# Shaping a nanobody interface on a nuclear transport factor 2 family protein

A surface that mixes nonpolar side chains, charges and exposed backbone poses a problem of compensation: a binder must cover the oily parts while replacing the water it strips from polar groups. The target here, a bacterial nuclear transport factor 2 family protein, offers such a site, built from the end of a helix, neighboring strands and loops, and the C-terminal tail.

Target sequence: MASGMGTWEDREQIRELYARYAHTIDNGQWNEWLDCFTEDGVFESSRFGRHAGREGLRRFTAIYKESLGGAKPIHMMTNIAFSVNGDVATGGCYLAYFHCLNGKGVLSAVGHYTDRLRKVGGQWKFESRQVVVDGALPEHI

Starting nanobody: QLQLVESGGGLVQAGGSMRLSCAASRNVFIPVSGWHRQAPGKQRELVAKIYIGNPKYADSVKGRFTISRDNTKNTVYLQMNSLKVEDTAVYYCAAVSGDDYKTYWGQGTQVTVSS

Predicted complex (target, then binder):
Amino acid sequence: MASGMGTWEDREQIRELYARYAHTIDNGQWNEWLDCFTEDGVFESSRFGRHAGREGLRRFTAIYKESLGGAKPIHMMTNIAFSVNGDVATGGCYLAYFHCLNGKGVLSAVGHYTDRLRKVGGQWKFESRQVVVDGALPEHI
Amino acid sequence: QLQLVESGGGLVQAGGSMRLSCAASRNVFIPVSGWHRQAPGKQRELVAKIYIGNPKYADSVKGRFTISRDNTKNTVYLQMNSLKVEDTAVYYCAAVSGDDYKTYWGQGTQVTVSS
Repeated sequence: MASGMGTWEDREQIRELYARYAHTIDNGQWNEWLDCFTEDGVFESSRFGRHAGREGLRRFTAIYKESLGGAKPIHMMTNIAFSVNGDVATGGCYLAYFHCLNGKGVLSAVGHYTDRLRKVGGQWKFESRQVVVDGALPEHI
Repeated sequence: QLQLVESGGGLVQAGGSMRLSCAASRNVFIPVSGWHRQAPGKQRELVAKIYIGNPKYADSVKGRFTISRDNTKNTVYLQMNSLKVEDTAVYYCAAVSGDDYKTYWGQGTQVTVSS
């Protein structure tokens, strides 16, 4: 991704945002996860549906926490690429998603994110983040 | 290689309760497990399943049955309340092993609901 490079500082902040998203959701730091999004931010998941704004995103965290059943999630975000144009950016990455419990782990899904970012008050945040699961652990039994 | 051992079946009066258990023979992560049943002359049908911590139920048992998991014992449970004669069936445990991602089945346990 050559065009739309932005400044060095923009690029470092965006990489940190991608990492902070994963660390916060994986460790149940729900308020910090919410802060990864703009006030009107949208998260959309093929598994969990669409959740918008502070109230919608907070409801998602409760649903997500319940879905874990005590397992620890691990979001490994790789192949991160983005283009910066002023205070707006578009980007995406691959996801390798694991559940871990009692010292054992399973790869639960592989997929990808499609993201729109906005710089607000000097900080980059997700304006929208969509995850599509390209492959998943069989759920049919 | 993975064996599932069901227990808890038997005879119960209509309106009563019963709890089925399904224990895995090895200490392995089981991301998906659940219960099917087959009544005489009918096709096997999904009763309930749990994916990690996310349960799903057949319409016919919603509100009466609860699936749960004890991850420390590698055991899945089916709590069956407000039992009806129509719930009479052989109940089969099923699980996907995290080791090989294959589906394994138990031998089945009979549940008989008398009026």

Every structure and every change in binding described here comes from a model that evaluates predicted interfaces, not from measurement. Residues are numbered sequentially along each chain, without an antibody numbering scheme. Each design is made from, and compared with, the current lead. Initially that is the starting nanobody, which has no reliable placement on the target.

## V32→Y + Y51→N + G53→N

V32→Y + Y51→N + G53→N is predicted to destabilize the complex. The mutations add an aromatic ring to the first binding loop, CDR1, while removing a ring and a flexible glycine from CDR2. Neither nanobody docks reliably, so contacts cannot explain the loss.

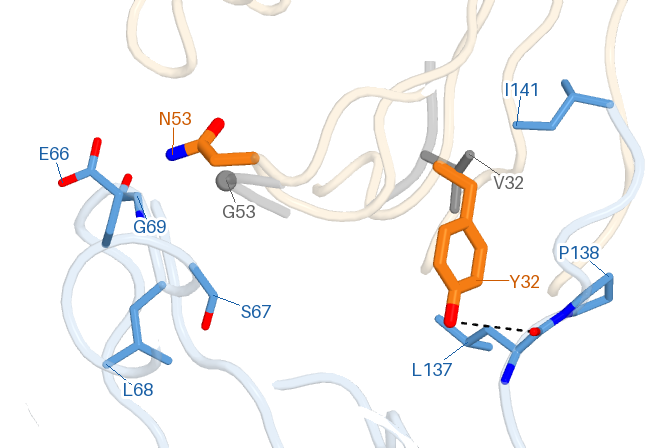
V32→Y and G53→N near target S67, L68, L137 and I141, with old side chains in gray, new ones in orange and target residues in blue. Dashes in these pictures mark polar contacts in a single prediction; the discussion ignores those that don't recur across predictions.

## I52→F + N54→D + G98→A

With I52→F + N54→D + G98→A, predicted affinity decreases. CDR2 gains a ring and a negative charge, and CDR3 a methyl group. The binding mode remains unresolved, and no single mutation can be blamed.

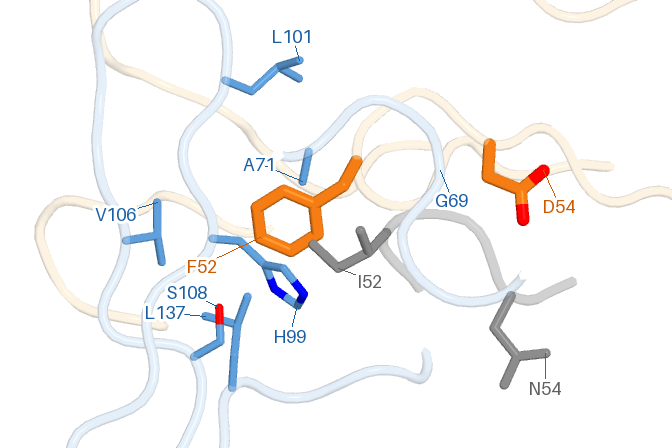
I52→F and N54→D with target A71, H99, V106 and S108.

## K49→N + G53→Y

The CDR2 pair K49→N + G53→Y lowers predicted affinity. It removes a positive charge and puts a bulky ring in place of glycine. That may restrict the loop, but there is no dependable pose against which to check the idea.

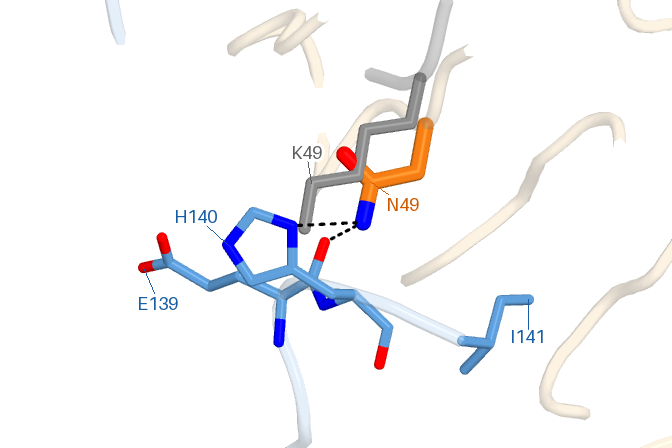
K49→N beside target E139, H140 and I141.

## P31→N + Y51→F + I52→L

P31→N + Y51→F + I52→L is expected to destabilize the complex. CDR1 exchanges proline for a polar amide, while CDR2 loses a hydroxyl and moves an aliphatic branch. Placement is still too uncertain to suggest a cause.

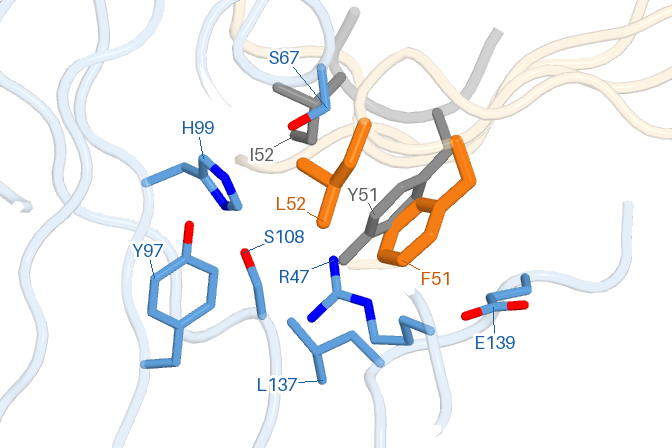
I52→L and Y51→F near target R47, H99, L137 and E139.

## P31→V + I52→F + Y101→L

P31→V + I52→F + Y101→L is predicted to stabilize the complex, and this design becomes the current lead. A well-defined pose emerges: binder F52 in CDR2 lies against target A71 and H99, while binder V31 in CDR1 and binder L101 in CDR3 both meet target L137.

Aliphatic side chains suit that leucine because they can shield it from water without burying polar atoms. The credit is shared, however, and I52→F also appears in an earlier design that lost ground.

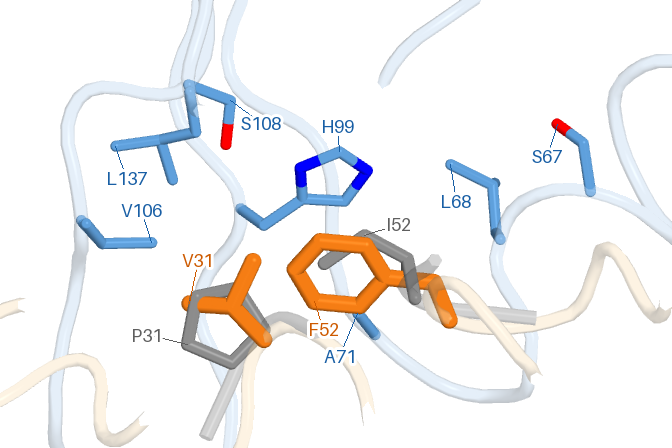
I52→F and P31→V with target A71, H99 and L137.

## N27→L + F52→T + G98→M

Predicted affinity decreases sharply with N27→L + F52→T + G98→M, and the pose becomes uncertain. In the current lead, binder N27 only grazes target N102 and K104, as binder G98 does target V106. The more substantial contact belongs to binder F52, and threonine is probably too small to replace its ring against target A71 and H99.

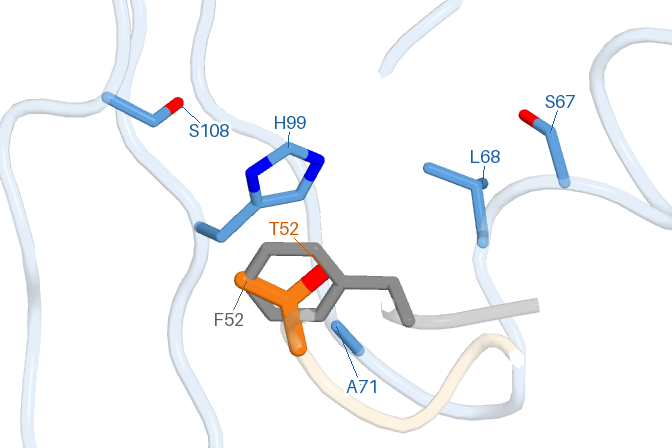
F52→T near target A71, H99 and S108.

## G53→Q + N54→Y + G98→H

G53→Q + N54→Y + G98→H is predicted to destabilize the complex greatly, leaving no reliable docking. In the current lead, the backbone of binder G53 and the side chain of binder N54 both hydrogen-bond to the backbone of target S67. Larger residues plausibly disturb this close approach to the helix, and histidine at binder position 98 may crowd target V106.

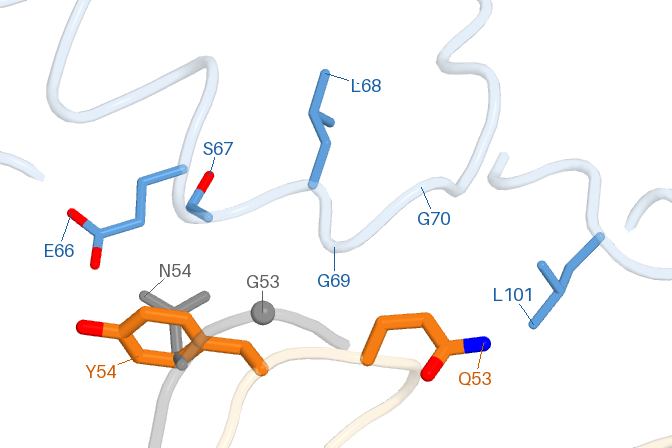
G53→Q and N54→Y beside target E66, S67, L68 and G69.

## S33→F + Y51→K + V96→T

S33→F + Y51→K + V96→T leaves predicted affinity essentially unchanged, and the mutations are not kept. Binder K51 rests against target E139 as the tyrosine did and adds a salt bridge, while binder positions 33 and 96 still only brush target I141.

Elsewhere, binder K49 trades a hydrogen bond to the backbone of target E139 for a salt bridge. Binder T103 gains contact with target I141, but framework H36 loses its hydrogen bond to that residue. Gains and losses may cancel, particularly as exposed ion pairs often repay little more than the cost of shedding water.

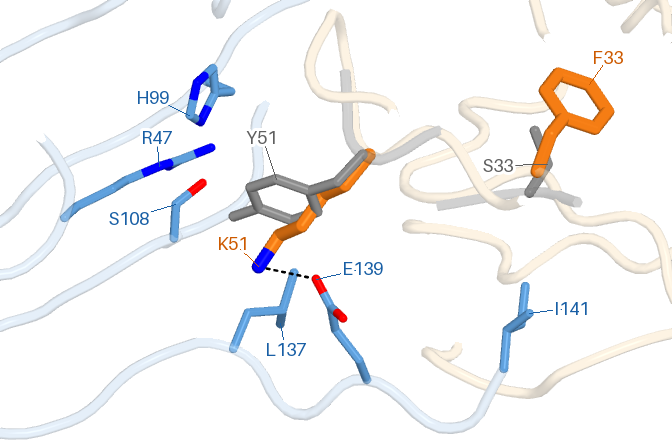
Y51→K and S33→F with target L137, E139 and I141.

## F29→Y + K49→R + Y51→H

F29→Y + K49→R + Y51→H brings a large decrease in predicted affinity, and the binding mode is no longer defined. Binder F29 in CDR1 ordinarily sits among target H99, L101, K104 and V106, where an added hydroxyl may be hard to accommodate. Binder K49 and Y51 both engage target E139, so these seemingly mild mutations alter two parts of the interface at once.

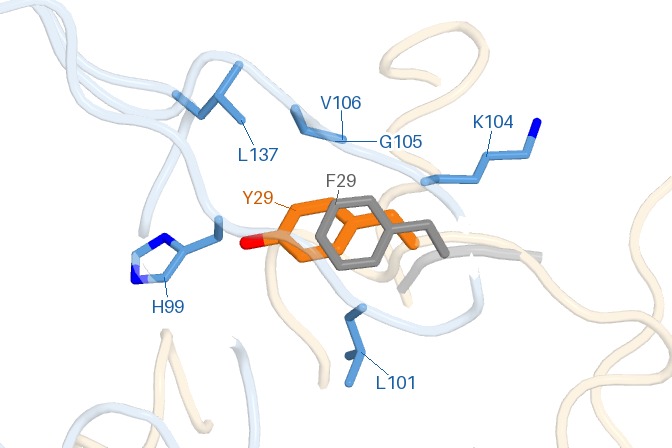
F29→Y among target H99, L101, K104 and V106.

## F29→Y + G34→Y

F29→Y + G34→Y is predicted to destabilize the complex strongly and yields no trustworthy pose. Tyrosine again replaces the ring that covers the target's strands, which adds to the suspicion against it without isolating it. Binder G34 lies just within reach of target I141, and a large ring there could obstruct the tail.

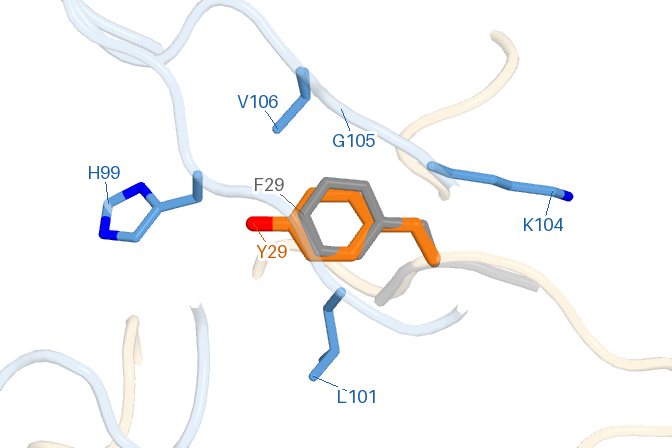
F29→Y, laid onto the earlier design's pose, with target H99, L101, K104 and V106.

## F52→Y + V96→R

With F52→Y + V96→R, predicted affinity increases greatly, and both mutations are carried forward. The pose shifts. Binder Y52 keeps contact with target H99, exchanges A71 for R47 and S108, and hydrogen-bonds to the S108 backbone. In CDR3, where valine scarcely reached target I141, binder R96 lies along target P138 and bonds to the backbone of H140.

Both side chains combine a packing surface with a polar tip, which probably suits a site rich in accessible backbone. Binder Y51 also gains a bond to the backbone of target L137, and binder V32 and K49 meet target E139 through packing and a salt bridge, respectively. In exchange, K49 gives up its earlier backbone bond and its contact with target I141, and binder F29 leaves target K104.

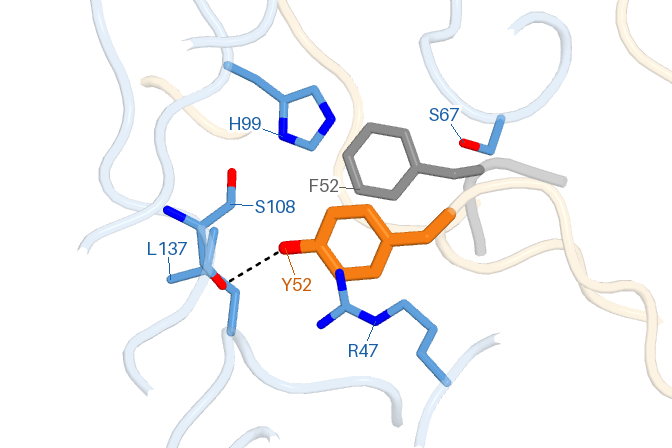
F52→Y, with the old binder laid onto the new pose, near target R47, H99, S108 and L137.

## N27→T + F29→W + T103→V

N27→T + F29→W + T103→V is predicted to stabilize the complex, making this design the current lead. Binder W29 retains the phenylalanine's contacts with target A71, H99 and V106 and extends to target L101, S108 and L137. The broad indole thus spans strands and tail, a plausible source of the gain, though it is not tested alone.

Binder T27 preserves a backbone hydrogen bond to target N102 and now rests on that residue as well as target L101. Binder V103 offers target I141 a wholly nonpolar neighbor in place of threonine, and binder Y52 adds a bond to the backbone of target L137.

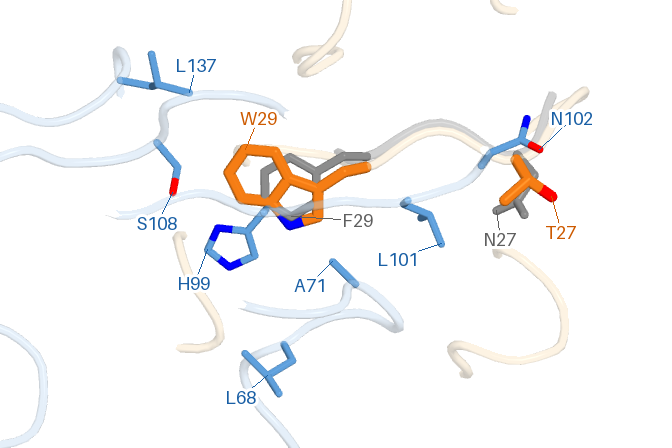
F29→W and N27→T with target A71, H99, L101, N102 and L137.

## T27→N + R96→I + V103→T

T27→N + R96→I + V103→T decreases predicted affinity steeply. Binder I96 touches target P138 and I141 but cannot make the arginine's hydrogen bonds to the backbone of P138 and H140. Binder N27 keeps its backbone bond while losing its packing, and binder T103 has no stable partner. New contacts from binder Y51 to target L137 and P138 evidently fail to compensate.

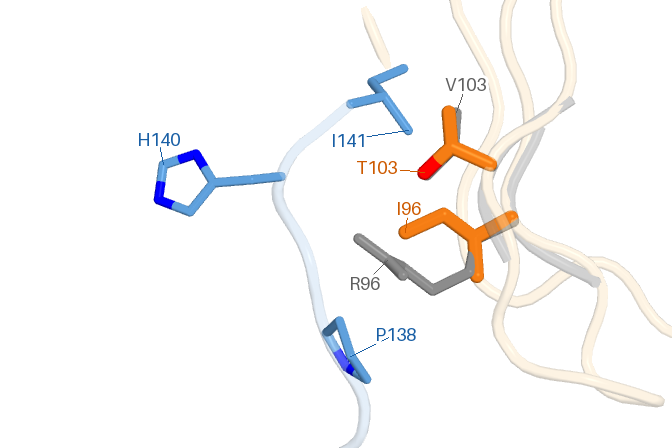
R96→I and V103→T beside target P138, H140 and I141.

## T27→F + Y51→H + R96→L

A large predicted destabilization follows T27→F + Y51→H + R96→L, and the nanobody cannot be placed with confidence. Leucine lacks the donors with which binder R96 holds the tail, and histidine may be too short to reach the backbone of target L137 as binder Y51 does. Phenylalanine could also be too bulky beside target L101 and N102.

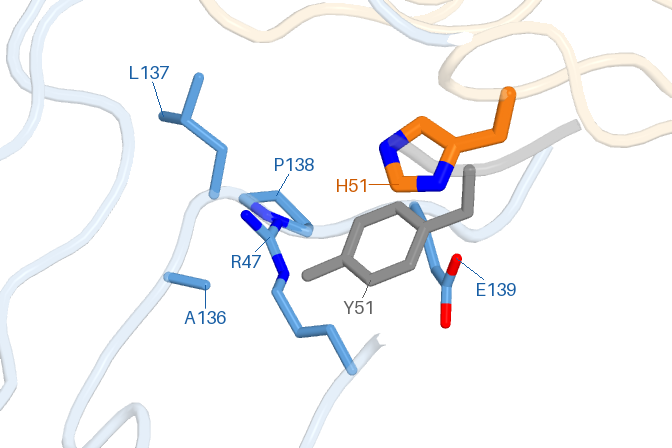
Y51→H near target R47, L137, P138 and E139.

## W29→F + Y52→F + R96→V

W29→F + Y52→F + R96→V is predicted to destabilize the complex severely. The pose moves, with binder F52 back on target A71 and H99, binder G53 again bonded to target S67, and binder F29 out of touch with target S108 and L137. Binder V96 rests on target I141.

The hydrogen bonds from binder positions 51, 52 and 96 to the target backbone all disappear, as does the one from binder T27 to target N102. Nonpolar contact alone seems a poor substitute for this network.

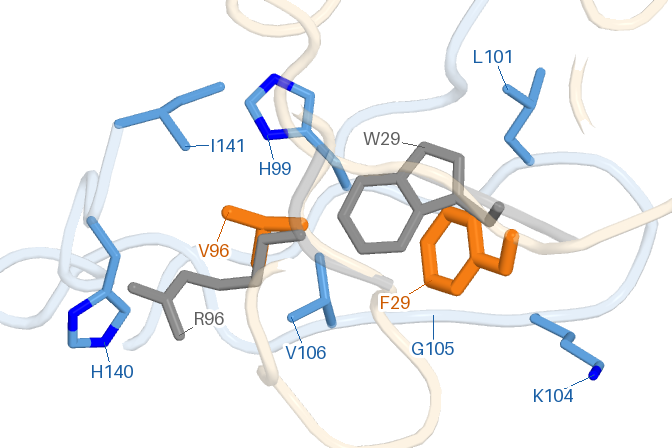
W29→F and R96→V, with the old binder laid onto the new pose, near target L101, V106, H140 and I141.

## A94→V + R96→N + G98→L

Predicted affinity decreases markedly with the CDR3 mutations A94→V + R96→N + G98→L, and no clear pose remains. Asparagine can donate hydrogen bonds but probably lacks the reach of arginine toward target P138 and H140. The other two mutations add bulk where small binder residues adjoin target I141 and V106, so crowding may contribute.

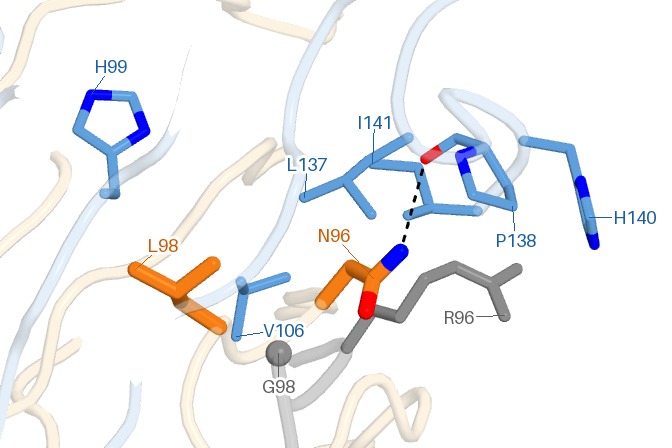
R96→N and G98→L with target V106, P138, H140 and I141.

## W29→Y + G34→I + Y52→Q

W29→Y + G34→I + Y52→Q lowers predicted affinity. Binder Y29 hydrogen-bonds to target H99 but no longer covers A71, S108 or L137. Binder Q52 bonds to target R47 while forfeiting both of the tyrosine's bonds to backbone. Binder I34 and W105 gain contact with target I141, yet binder H36 loses its hold there and binder R96 loses its bond to target P138. The new interactions appear to be worth less than those they displace.

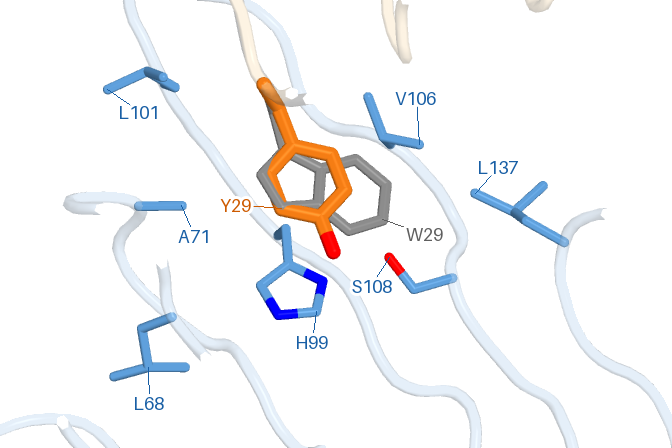
W29→Y among target A71, H99, L101, V106 and L137.

## The resulting nanobody

The best design overall is the one produced by N27→T + F29→W + T103→V. Relative to the start, it carries N27→T + F29→W + P31→V + I52→Y + V96→R + Y101→L + T103→V. Its predicted affinity is far higher, and its interface is modelled with confidence.

Final sequence: QLQLVESGGGLVQAGGSMRLSCAASRTVWIVVSGWHRQAPGKQRELVAKIYYGNPKYADSVKGRFTISRDNTKNTVYLQMNSLKVEDTAVYYCAARSGDDLKVYWGQGTQVTVSS

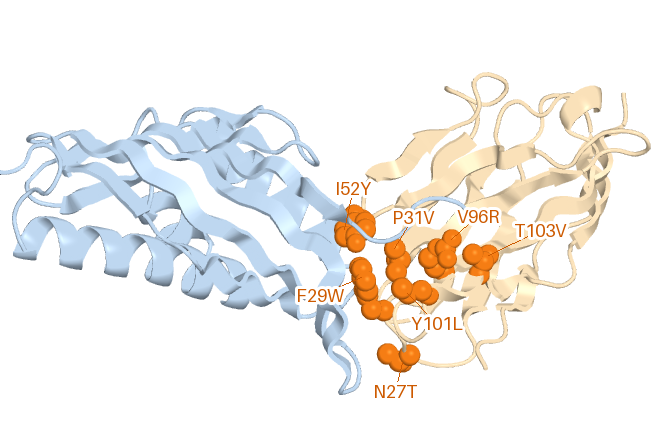
The whole final complex, with the target in pale blue, the binder in pale orange and side chains that differ from the start as orange spheres.

## What this target wants from a binder

The predictions favor broad aromatic coverage of the target's strands, together with hydrogen bonds to its backbone. Tryptophan at binder position 29 covers the patch around target H99 and V106. Tyrosine at 52 bonds to the backbone of target S108 and L137, and arginine at 96 reaches that of target P138 and H140. Threonine at 27 fits the edge by target L101 and N102.

Along the tail, the favored design places binder V31 and L101 against target L137, and surrounds target I141 with binder V32, A94, V103 and the hydrogen-bonding H36. Binder K49 and K56 pair with target E139, while binder Y51 lies against it and bonds to nearby backbone.

The predictions disfavor smaller rings at binder position 29, replacing the tyrosine at 52, shorter side chains at 96, histidine at 51, and added bulk at glycines 34, 53 and 98. Because every design changes several residues, these preferences are inferences from combinations of mutations.